# Editing an antibody Fv against a DUF2934 protein

The target was a DUF2934 domain-containing protein from Chromatiaceae, possibly a single domain of it.

Target sequence: MNVDPNDSPTPEQRHEMIEIAAYYLAECRGFSSEEAESDWFAAERVIDALIAERRLDRSMERERRSVAIRNALVIQES

Starting heavy (HC) and light (LC) chains, each numbered sequentially: VH: QVQLVQSGAEVKKPGASVKVSCKASGYNTDPYAISWVRQAPGQGIEWMGWIASYSGITNYAQKVQGRVTMTTDRSTSTAYMDLRSLRSDDTAVYYCARSAVYSAFDISIVTGFDVWGQGTTVTVSS VL: DVVMTQSPLSLPVTLGQPASISCRSSQSFLHSNDKARFNWFQQRPGQSPRRLIYKVSDRSSGVPDRFSGSGSGTDFTLKISRVEAEDVGFYYCMQMLQEPFTFGGGTKVEIK

Backbone model:
Amino acid sequence: MNVDPNDSPTPEQRHEMIEIAAYYLAECRGFSSEEAESDWFAAERVIDALIAERRLDRSMERERRSVAIRNALVIQES
Amino acid sequence: QVQLVQSGAEVKKPGASVKVSCKASGYNTDPYAISWVRQAPGQGIEWMGWIASYSGITNYAQKVQGRVTMTTDRSTSTAYMDLRSLRSDDTAVYYCARSAVYSAFDISIVTGFDVWGQGTTVTVSS
Amino acid sequence: DVVMTQSPLSLPVTLGQPASISCRSSQSFLHSNDKARFNWFQQRPGQSPRRLIYKVSDRSSGVPDRFSGSGSGTDFTLKISRVEAEDVGFYYCMQMLQEPFTFGGGTKVEIK
């Protein structure tokens, strides 16, 4: 069963969602630049997992995306 | 290794333009920005603006607004700073530096400046 | 614009002795996340700036432990516990609290 390509986030939307996830990860460390690349990798993994699970798509409102992303990052802490 | 390599020195006349390049290597540029600063001879350091490497979103210092254009080429990992209508007081060493930009909707925090290019001397003289 | 005022402007020091450089901001760094918005840089003669200290007090990779940063609010300090010949050059504080990002005027450290 294939995800409809028109439902998947665009490359630009994916990048924005990764930026949001990376922001929340960096906030925990006081925005240290020394860990920017590792925060990016962690953010990518979370965002790509949410896309694969159809919990993020092209049409989702920005505020709902942020909530979904933040919730996924909280679970990852445990 | 993480590295920023800039284009060579330039000598220009007043009223001309200069375009300085800054090639990044050794890291994933997508999460970062390139900031541009300059340092006039015997003077301190002045920030000129930044460009986000992935999106191309720019933010310019007011002092150079209207005369500067910053661009990126993601296929070559190269940032460019184009300064127009040059004046003698634009004579400086121009540096690029890597910035970390953290964004969530309408909030941005810029930090970093951890990696610097070698500098590009631009001399503007009649 | 946020003004960053460094003192002294010139700092002749004896090898092996401590040095201290002050930076005062016209805007207070009120919140804990504001620490990420303050750095110190070294510029050796003929070289590009090099980040020494970030987040007020964290040493960048490869920076010797004789360098330390401290401060809060509007007052920040860079200390060198034992000056070595390679420490000659200019030192700059920088704020990224608000745009335009601004640097202090610089402090020239030289061996007397």
């Amino acid at each position: 069963m294939n995800v409809d390509p028109n439902d998947s986030p665009t490359p630009e939307q994916r990048h924005e969602m990764i930026e949001i996830a990376a922001y929340y990860l960096a906030e925990c460390r006081g925005f240290s630049s020394e860990e920017a690349e590792s925060d990016w990798f962690a953010a990518e993994r979370v965002i790509d997992a949410l896309i694969a699970e159809r919990r993020l798509d092209r049409s989702m409102e920005r505020e709902r995306r942020s909530v979904a992303i933040r919730n996924a990052l909280v679970i990852q802490e445990s | 290794q993480v590295q920023l390599v800039q284009s060579g020195a330039e000598v220009k006349k007043p009223g001309a333009s200069v375009k300085v390049s800054c090639k990044a290597s050794g890291y994933n540029t997508d999460p970062y920005a390139i900031s541009w600063v300059r340092q006039a001879p015997g003077q301190g350091i002045e920030w000129m603006g930044w460009i986000a490497s992935y999106s191309g979103i720019t933010n310019y210092a007011q002092k150079v607004q209207g005369r500067v254009t910053m661009t990126t080429d993601r296929s070559t990992s190269t940032a460019y700073m184009d300064l127009r209508s040059l004046r003698s007081d634009d004579t400086a060493v121009y540096y690029c530096a890597r910035s970390a930009v953290y964004s969530a909707f309408d909030i941005s925090i810029v930090t970093g400046f951890d990696v610097w290019g070698q500098g590009t001397t631009v001399t503007v003289s009649s | 614009d946020v003004v960053m005022t460094q003192s002294p402007l010139s700092l002749p020091v004896t090898l092996g002795q401590p040095a201290s450089i002050s930076c005062r901001s016209s805007q207070s760094f009120l919140h804990s996340n504001d620490k990420a918005r303050f750095n110190w840089f070294q510029q050796r003669p003929g070289q590009s700036p090099r980040r020494l200290i970030y987040k007020v007090s964290d040493r960048s990779s490869g920076v010797p432990d004789r360098f330390s940063g401290s401060g809060s609010g509007t007052d920040f300090t860079l200390k060198i516990s034992r000056v070595e010949a390679e420490d000659v050059g200019f030192y700059y504080c920088m704020q990224m609290l608000q745009e335009p990002f601004t640097f202090g005027g610089g402090t020239k450290v030289e061996i007397k």

All structures and binding effects were computed rather than measured.

Candidate 1. Carrying HC Y54→L and Y102→M, the modelled complex appeared far less stable than the baseline, the best design so far. In CDR-H2, Y54 had lain against target H15. In CDR-H3, Y102 had contacted target Y23, A26 and F31 and hydrogen-bonded to the S32 backbone. The variant could not be placed reliably, leaving its contacts unknown.

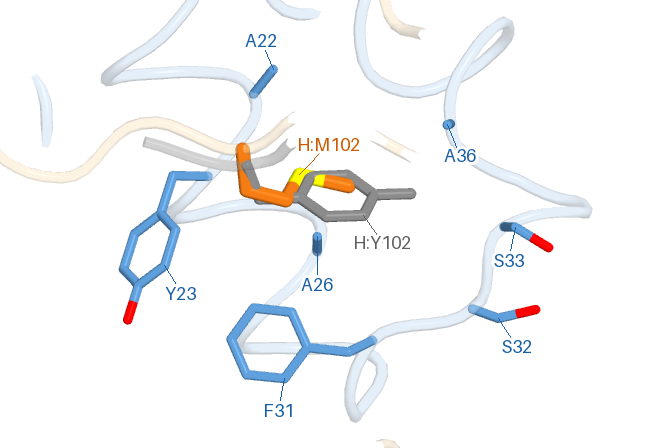
HC Y102→M near target Y23, A26 and F31, with the old side chain gray, the new one orange and target residues blue. Only one of the repeated predictions is pictured each time, with dashes for its possible hydrogen bonds; the text follows the consensus of the predictions, so the two can differ.

Candidate 2. With HC F105→Q, I107→F and T111→N, all in CDR-H3, predicted affinity decreased. F105 had met target I20, R62 and S66, I107 had met target Y23, and T111 had grazed target F31 and S33. No dependable pose emerged to separate the effects.

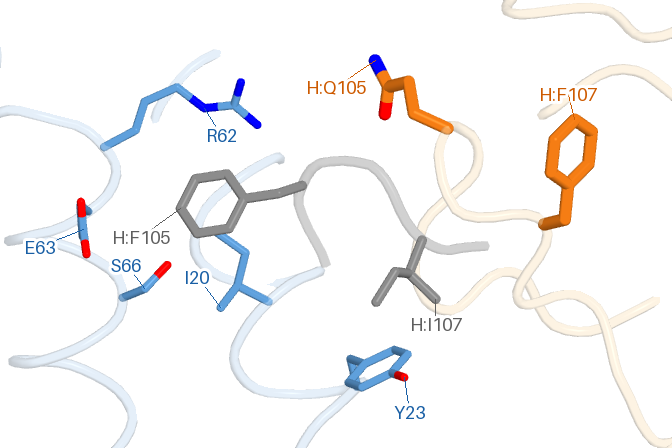
HC F105→Q and I107→F, overlaid on the earlier pose, near target I20, Y23 and R62.

Candidate 3. The predicted outcome of HC Y102→V, F105→D and G112→A for target engagement was a loss. G112 had only brushed target S33. The new pose was uncertain, but valine plausibly lacked the reach of tyrosine at HC 102.

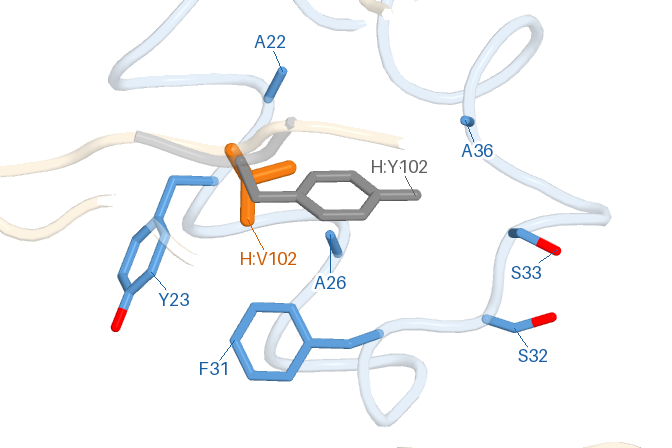
HC Y102→V near target Y23, A26 and F31.

Candidate 4. Between the baseline and the HC Y32→F, LC N33→I variant, neither was clearly the better predicted binder. In CDR-H1, phenylalanine kept the contact with target A36 and added E37, suggesting that the hydroxyl was dispensable. In CDR-L1, isoleucine met target F31 as asparagine had. Neither edit was retained.

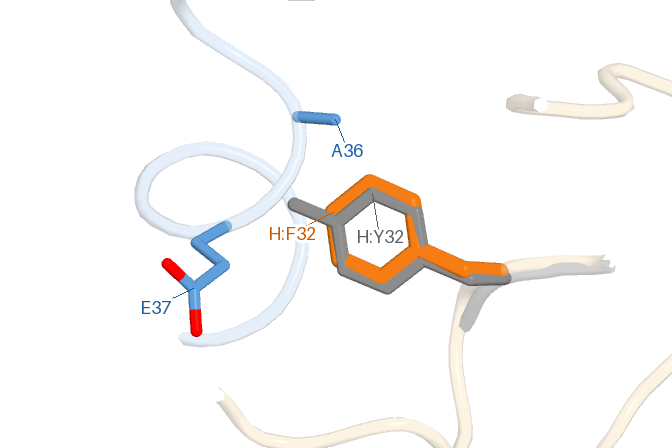
HC Y32→F beside target A36 and E37.

Candidate 5. Carrying HC F105→G, HC F113→M and LC R37→K, the modelled complex appeared more stable. Glycine gave up the ring's contacts and merely grazed target I20, while the other two positions had no persistent target contact before or after. The contacts did not explain the gain, though they implied that HC F105 was expendable. All three edits entered the baseline.

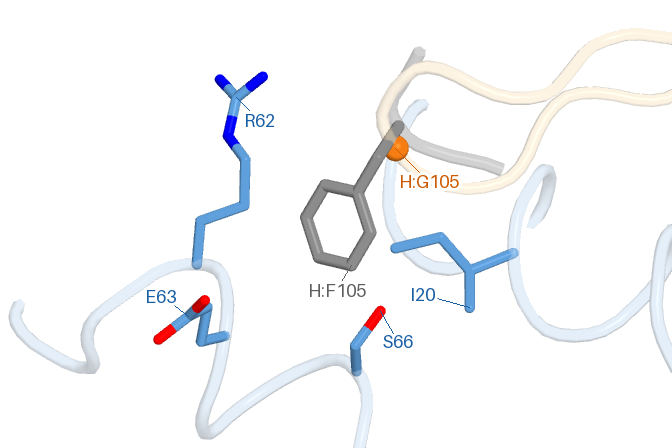
HC F105→G near target I20, R62 and S66.

Candidate 6. With HC N28→D, HC Y32→R and LC N33→L, predicted affinity fell sharply. HC N28 had made a backbone hydrogen bond to target E37, HC Y32 had rested on target A36 and E37, and LC N33 on target F31. No reliable pose was found, although aspartate beside E37 might have been repelled.

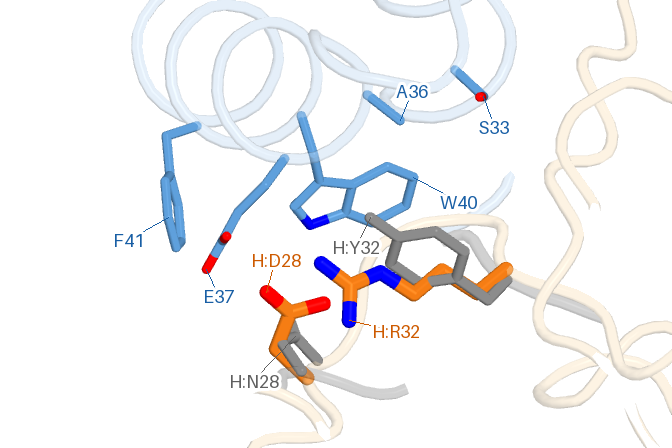
HC Y32→R and N28→D near target A36, E37 and W40.

Candidate 7. The predicted outcome of HC Y32→F and S108→R was improved engagement. F32 still covered target A36 and E37, and position 108 remained without a lasting contact. HC A104 gained target I20, and HC D114 no longer sat close to the like-charged target E34. Since Y32→F had been neutral in different company, arginine may have helped indirectly. Both edits joined the baseline.

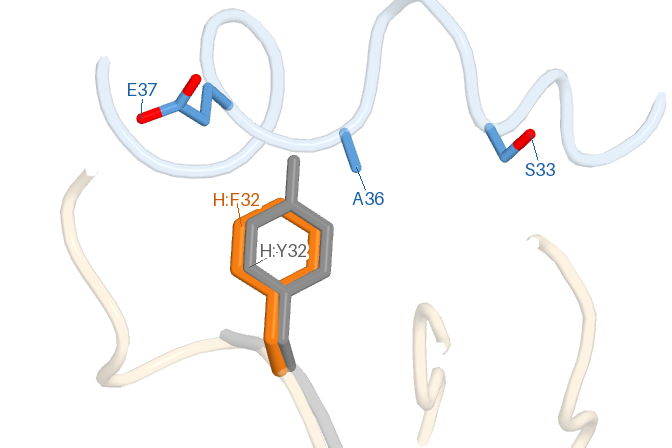
HC Y32→F near target S33, A36 and E37.

Candidate 8. Between the baseline and the variant with HC Y54→H, HC S103→Y and LC A36→P, the better predicted binder was the baseline, by far. HC H54 kept target H15 but lacked tyrosine's hydrogen bond to the P11 backbone. HC Y103 leaned on target E19, which serine had only skimmed, and LC P36 kept target F31. Neighbouring HC A104 lost target I20, hinting at a shifted loop.

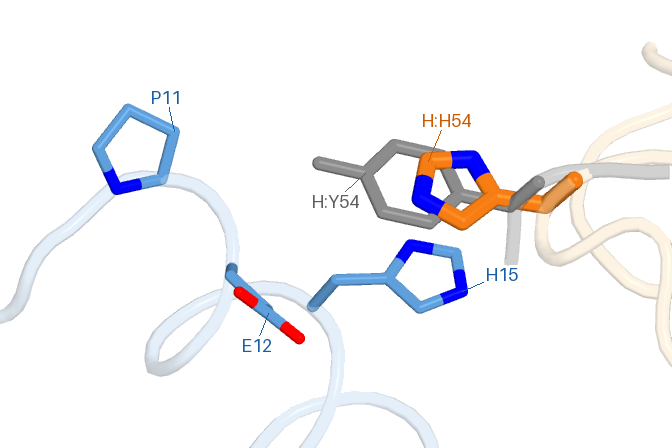
HC Y54→H near target P11, E12 and H15.

Candidate 9. Carrying HC Y54→T and LC N33→Y, the modelled complex appeared about as stable as the baseline, which was kept. Threonine still touched target H15, and the new tyrosine met target F31. The hydrogen bond to target P11 vanished here too, so it was probably not essential.

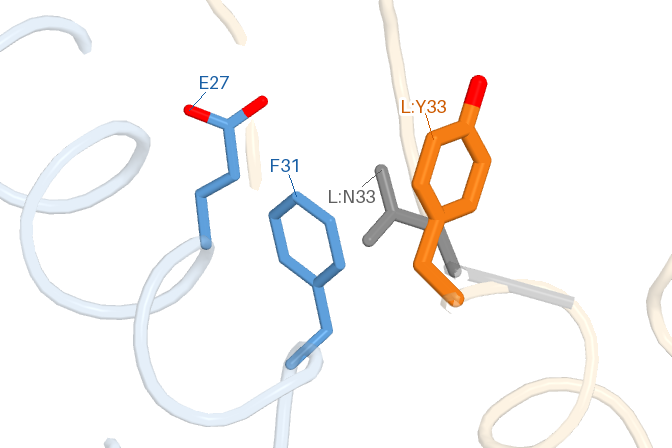
LC N33→Y beside target E27 and F31.

Candidate 10. With HC Y102→P and I109→K, predicted affinity dropped steeply. Proline still contacted target Y23, A26 and F31 but lost the hydrogen bond to S32, and may have constrained the loop. Lysine remained against target F31, putting a charge where isoleucine had offered a nonpolar surface.

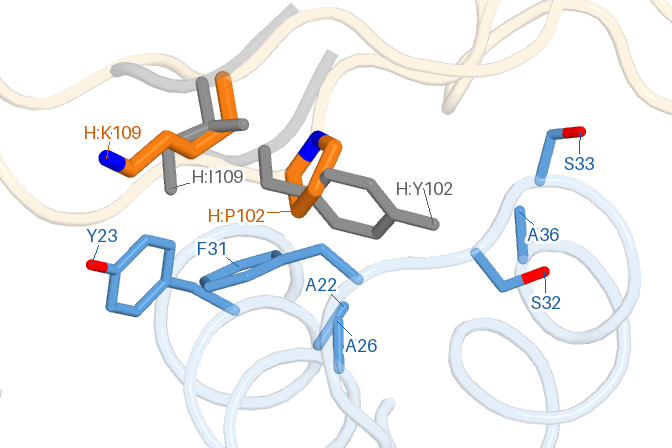
HC Y102→P and I109→K near target Y23, F31 and S32.

Candidate 11. The predicted outcome of HC Y54→D and LC N33→L was a large loss of engagement. Aspartate hydrogen-bonded to target H15 instead of P11, leucine kept target F31, and HC A104 lost target I20. Charge near target E12 may have been costly, but LC N33→L also featured in candidate 6, so the cause stayed unclear.

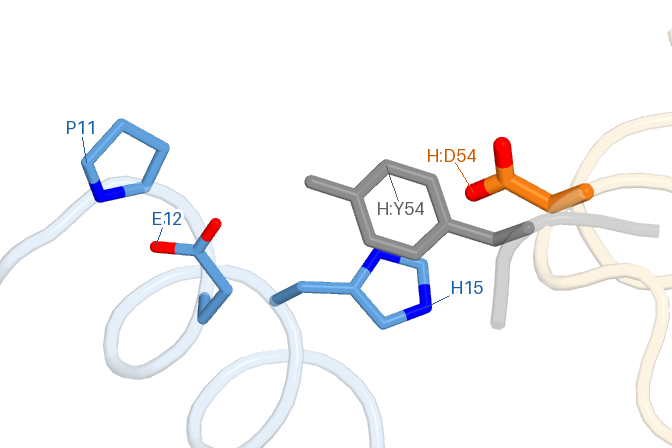
HC Y54→D near target P11, E12 and H15.

Candidate 12. Between the baseline and the LC N33→S, A36→L variant, the baseline was the better predicted binder. Leucine touched target F31 as alanine had, but serine, perhaps too short, lost that contact. LC K55 also moved its hydrogen bond from the backbone of target R29 to that of F31.

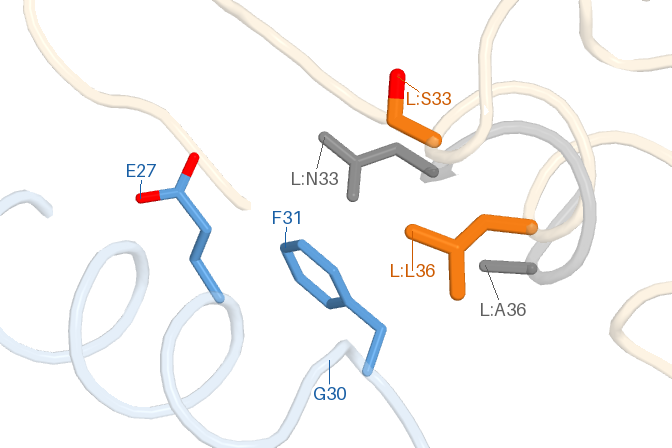
LC A36→L and N33→S near target E27, G30 and F31.

Candidate 13. Carrying HC I109→T and LC S60→D, the modelled complex appeared less stable. Threonine still met target F31, though with less nonpolar surface. In CDR-L2, aspartate put negative charge beside target E34, which serine had scarcely touched, and HC D114 also drew near E34. Repulsion and poorer packing were both plausible.

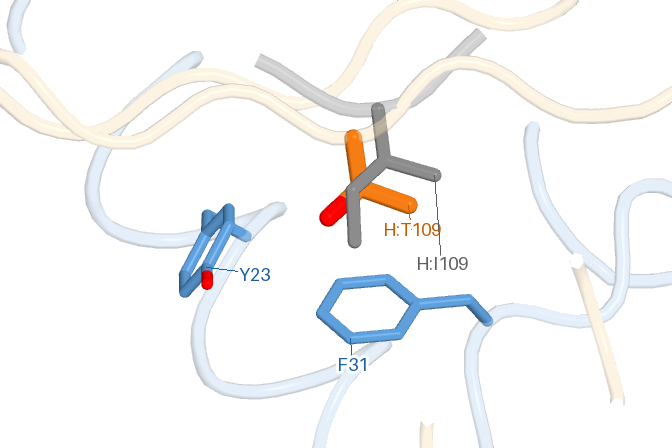
HC I109→T beside target Y23 and F31.

Candidate 14. With HC D30→S and Y102→T, predicted affinity decreased. Serine settled against target W40, whereas aspartate had grazed H15. Threonine kept only target Y23, losing A26, F31 and the hydrogen bond to S32, which was the likelier cost.

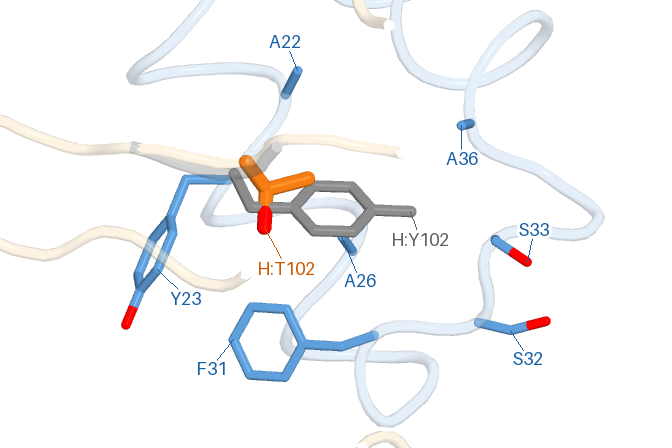
HC Y102→T near target Y23, A26, F31 and S32.

Candidate 15. The predicted outcome of HC Y102→S and LC A36→R was a large loss of engagement. Serine kept target Y23 and F31 but lost A26 and the bond to S32. Arginine contacted target G30 and F31 and hydrogen-bonded to the G30 backbone, while LC N33 lost F31. The new bond apparently could not offset these losses.

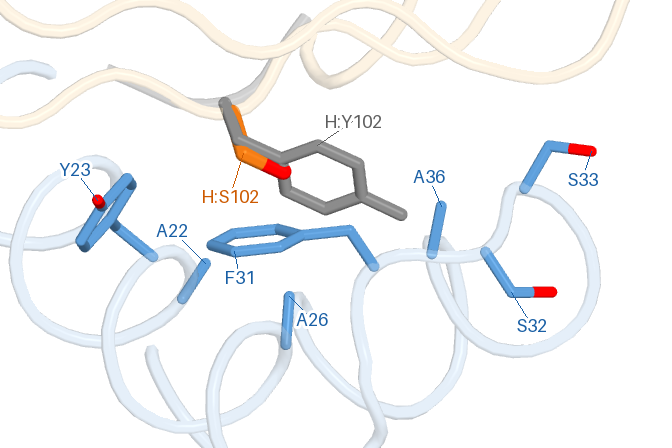
HC Y102→S near target Y23, A26, F31 and S32.

Candidate 16. Between the baseline and the HC V101→Y, T111→I variant, the better predicted binder was the variant. Tyrosine just reached target E19, where valine had made no lasting contact. Isoleucine packed against target F31 and S32, whereas threonine had only skimmed F31 and S33, and HC Y102 gained target A22. Fuller nonpolar packing may have outweighed the target contacts lost by LC A36 and K55. Both edits entered the baseline.

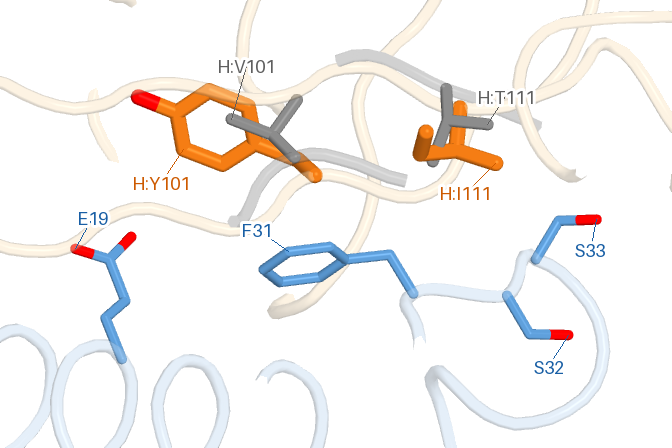
HC T111→I and V101→Y near target E19, F31 and S32.

Candidate 17. Carrying HC F32→T and A104→P, the modelled complex appeared far less stable. Threonine lost target A36 and E37, proline kept target Y23 but lost I20, and HC Y102 lost its bond to target S32. A new salt bridge between HC D106 and target R62 seemingly did not compensate.

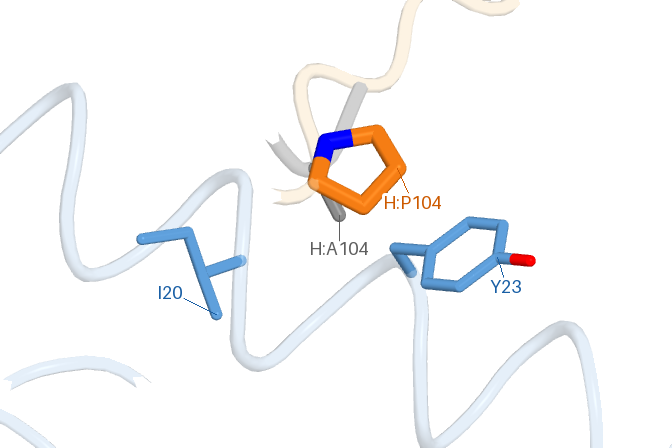
HC A104→P beside target I20 and Y23.

The best design was candidate 16, predicted to bind far better than the start, with a confidently modelled interface. It carried HC Y32→F, V101→Y, F105→G, S108→R, T111→I and F113→M, plus LC R37→K.

Final sequences: VH: QVQLVQSGAEVKKPGASVKVSCKASGYNTDPFAISWVRQAPGQGIEWMGWIASYSGITNYAQKVQGRVTMTTDRSTSTAYMDLRSLRSDDTAVYYCARSAYYSAGDIRIVIGMDVWGQGTTVTVSS VL: DVVMTQSPLSLPVTLGQPASISCRSSQSFLHSNDKAKFNWFQQRPGQSPRRLIYKVSDRSSGVPDRFSGSGSGTDFTLKISRVEAEDVGFYYCMQMLQEPFTFGGGTKVEIK

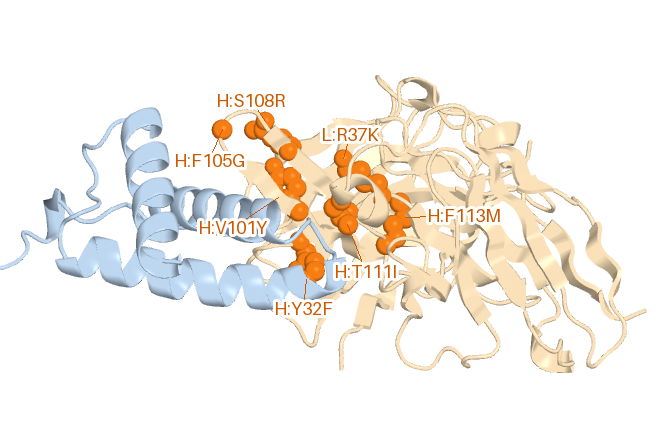
The final complex, with the target pale blue, the binder pale orange and side chains that differ from the start as orange spheres.

Because edits always came in groups, the preferences at single positions were inferences. Above all, the predictions favored tyrosine at HC 102, which finally contacted target A22, Y23, A26, F31, A36 and D39 and hydrogen-bonded to D39 and the S32 backbone. Every candidate that replaced it fared worse. Around it they favored nonpolar side chains on target Y23 and F31: alanine at HC 104 and isoleucine at HC 107, 109 and 111. Glycine sufficed at HC 105.

At the edges, the predictions favored an aromatic ring at HC 32 against target A36 and E37, and tyrosine or threonine at HC 54 against target H15. HC D30 and P31 covered target W40, while LC R51 formed a salt bridge with target E34 and LC Y54 lay against that residue. They disfavored added negative charge near target E34, polar replacements at HC 109, proline at HC 102 or 104, and leucine or serine at LC 33.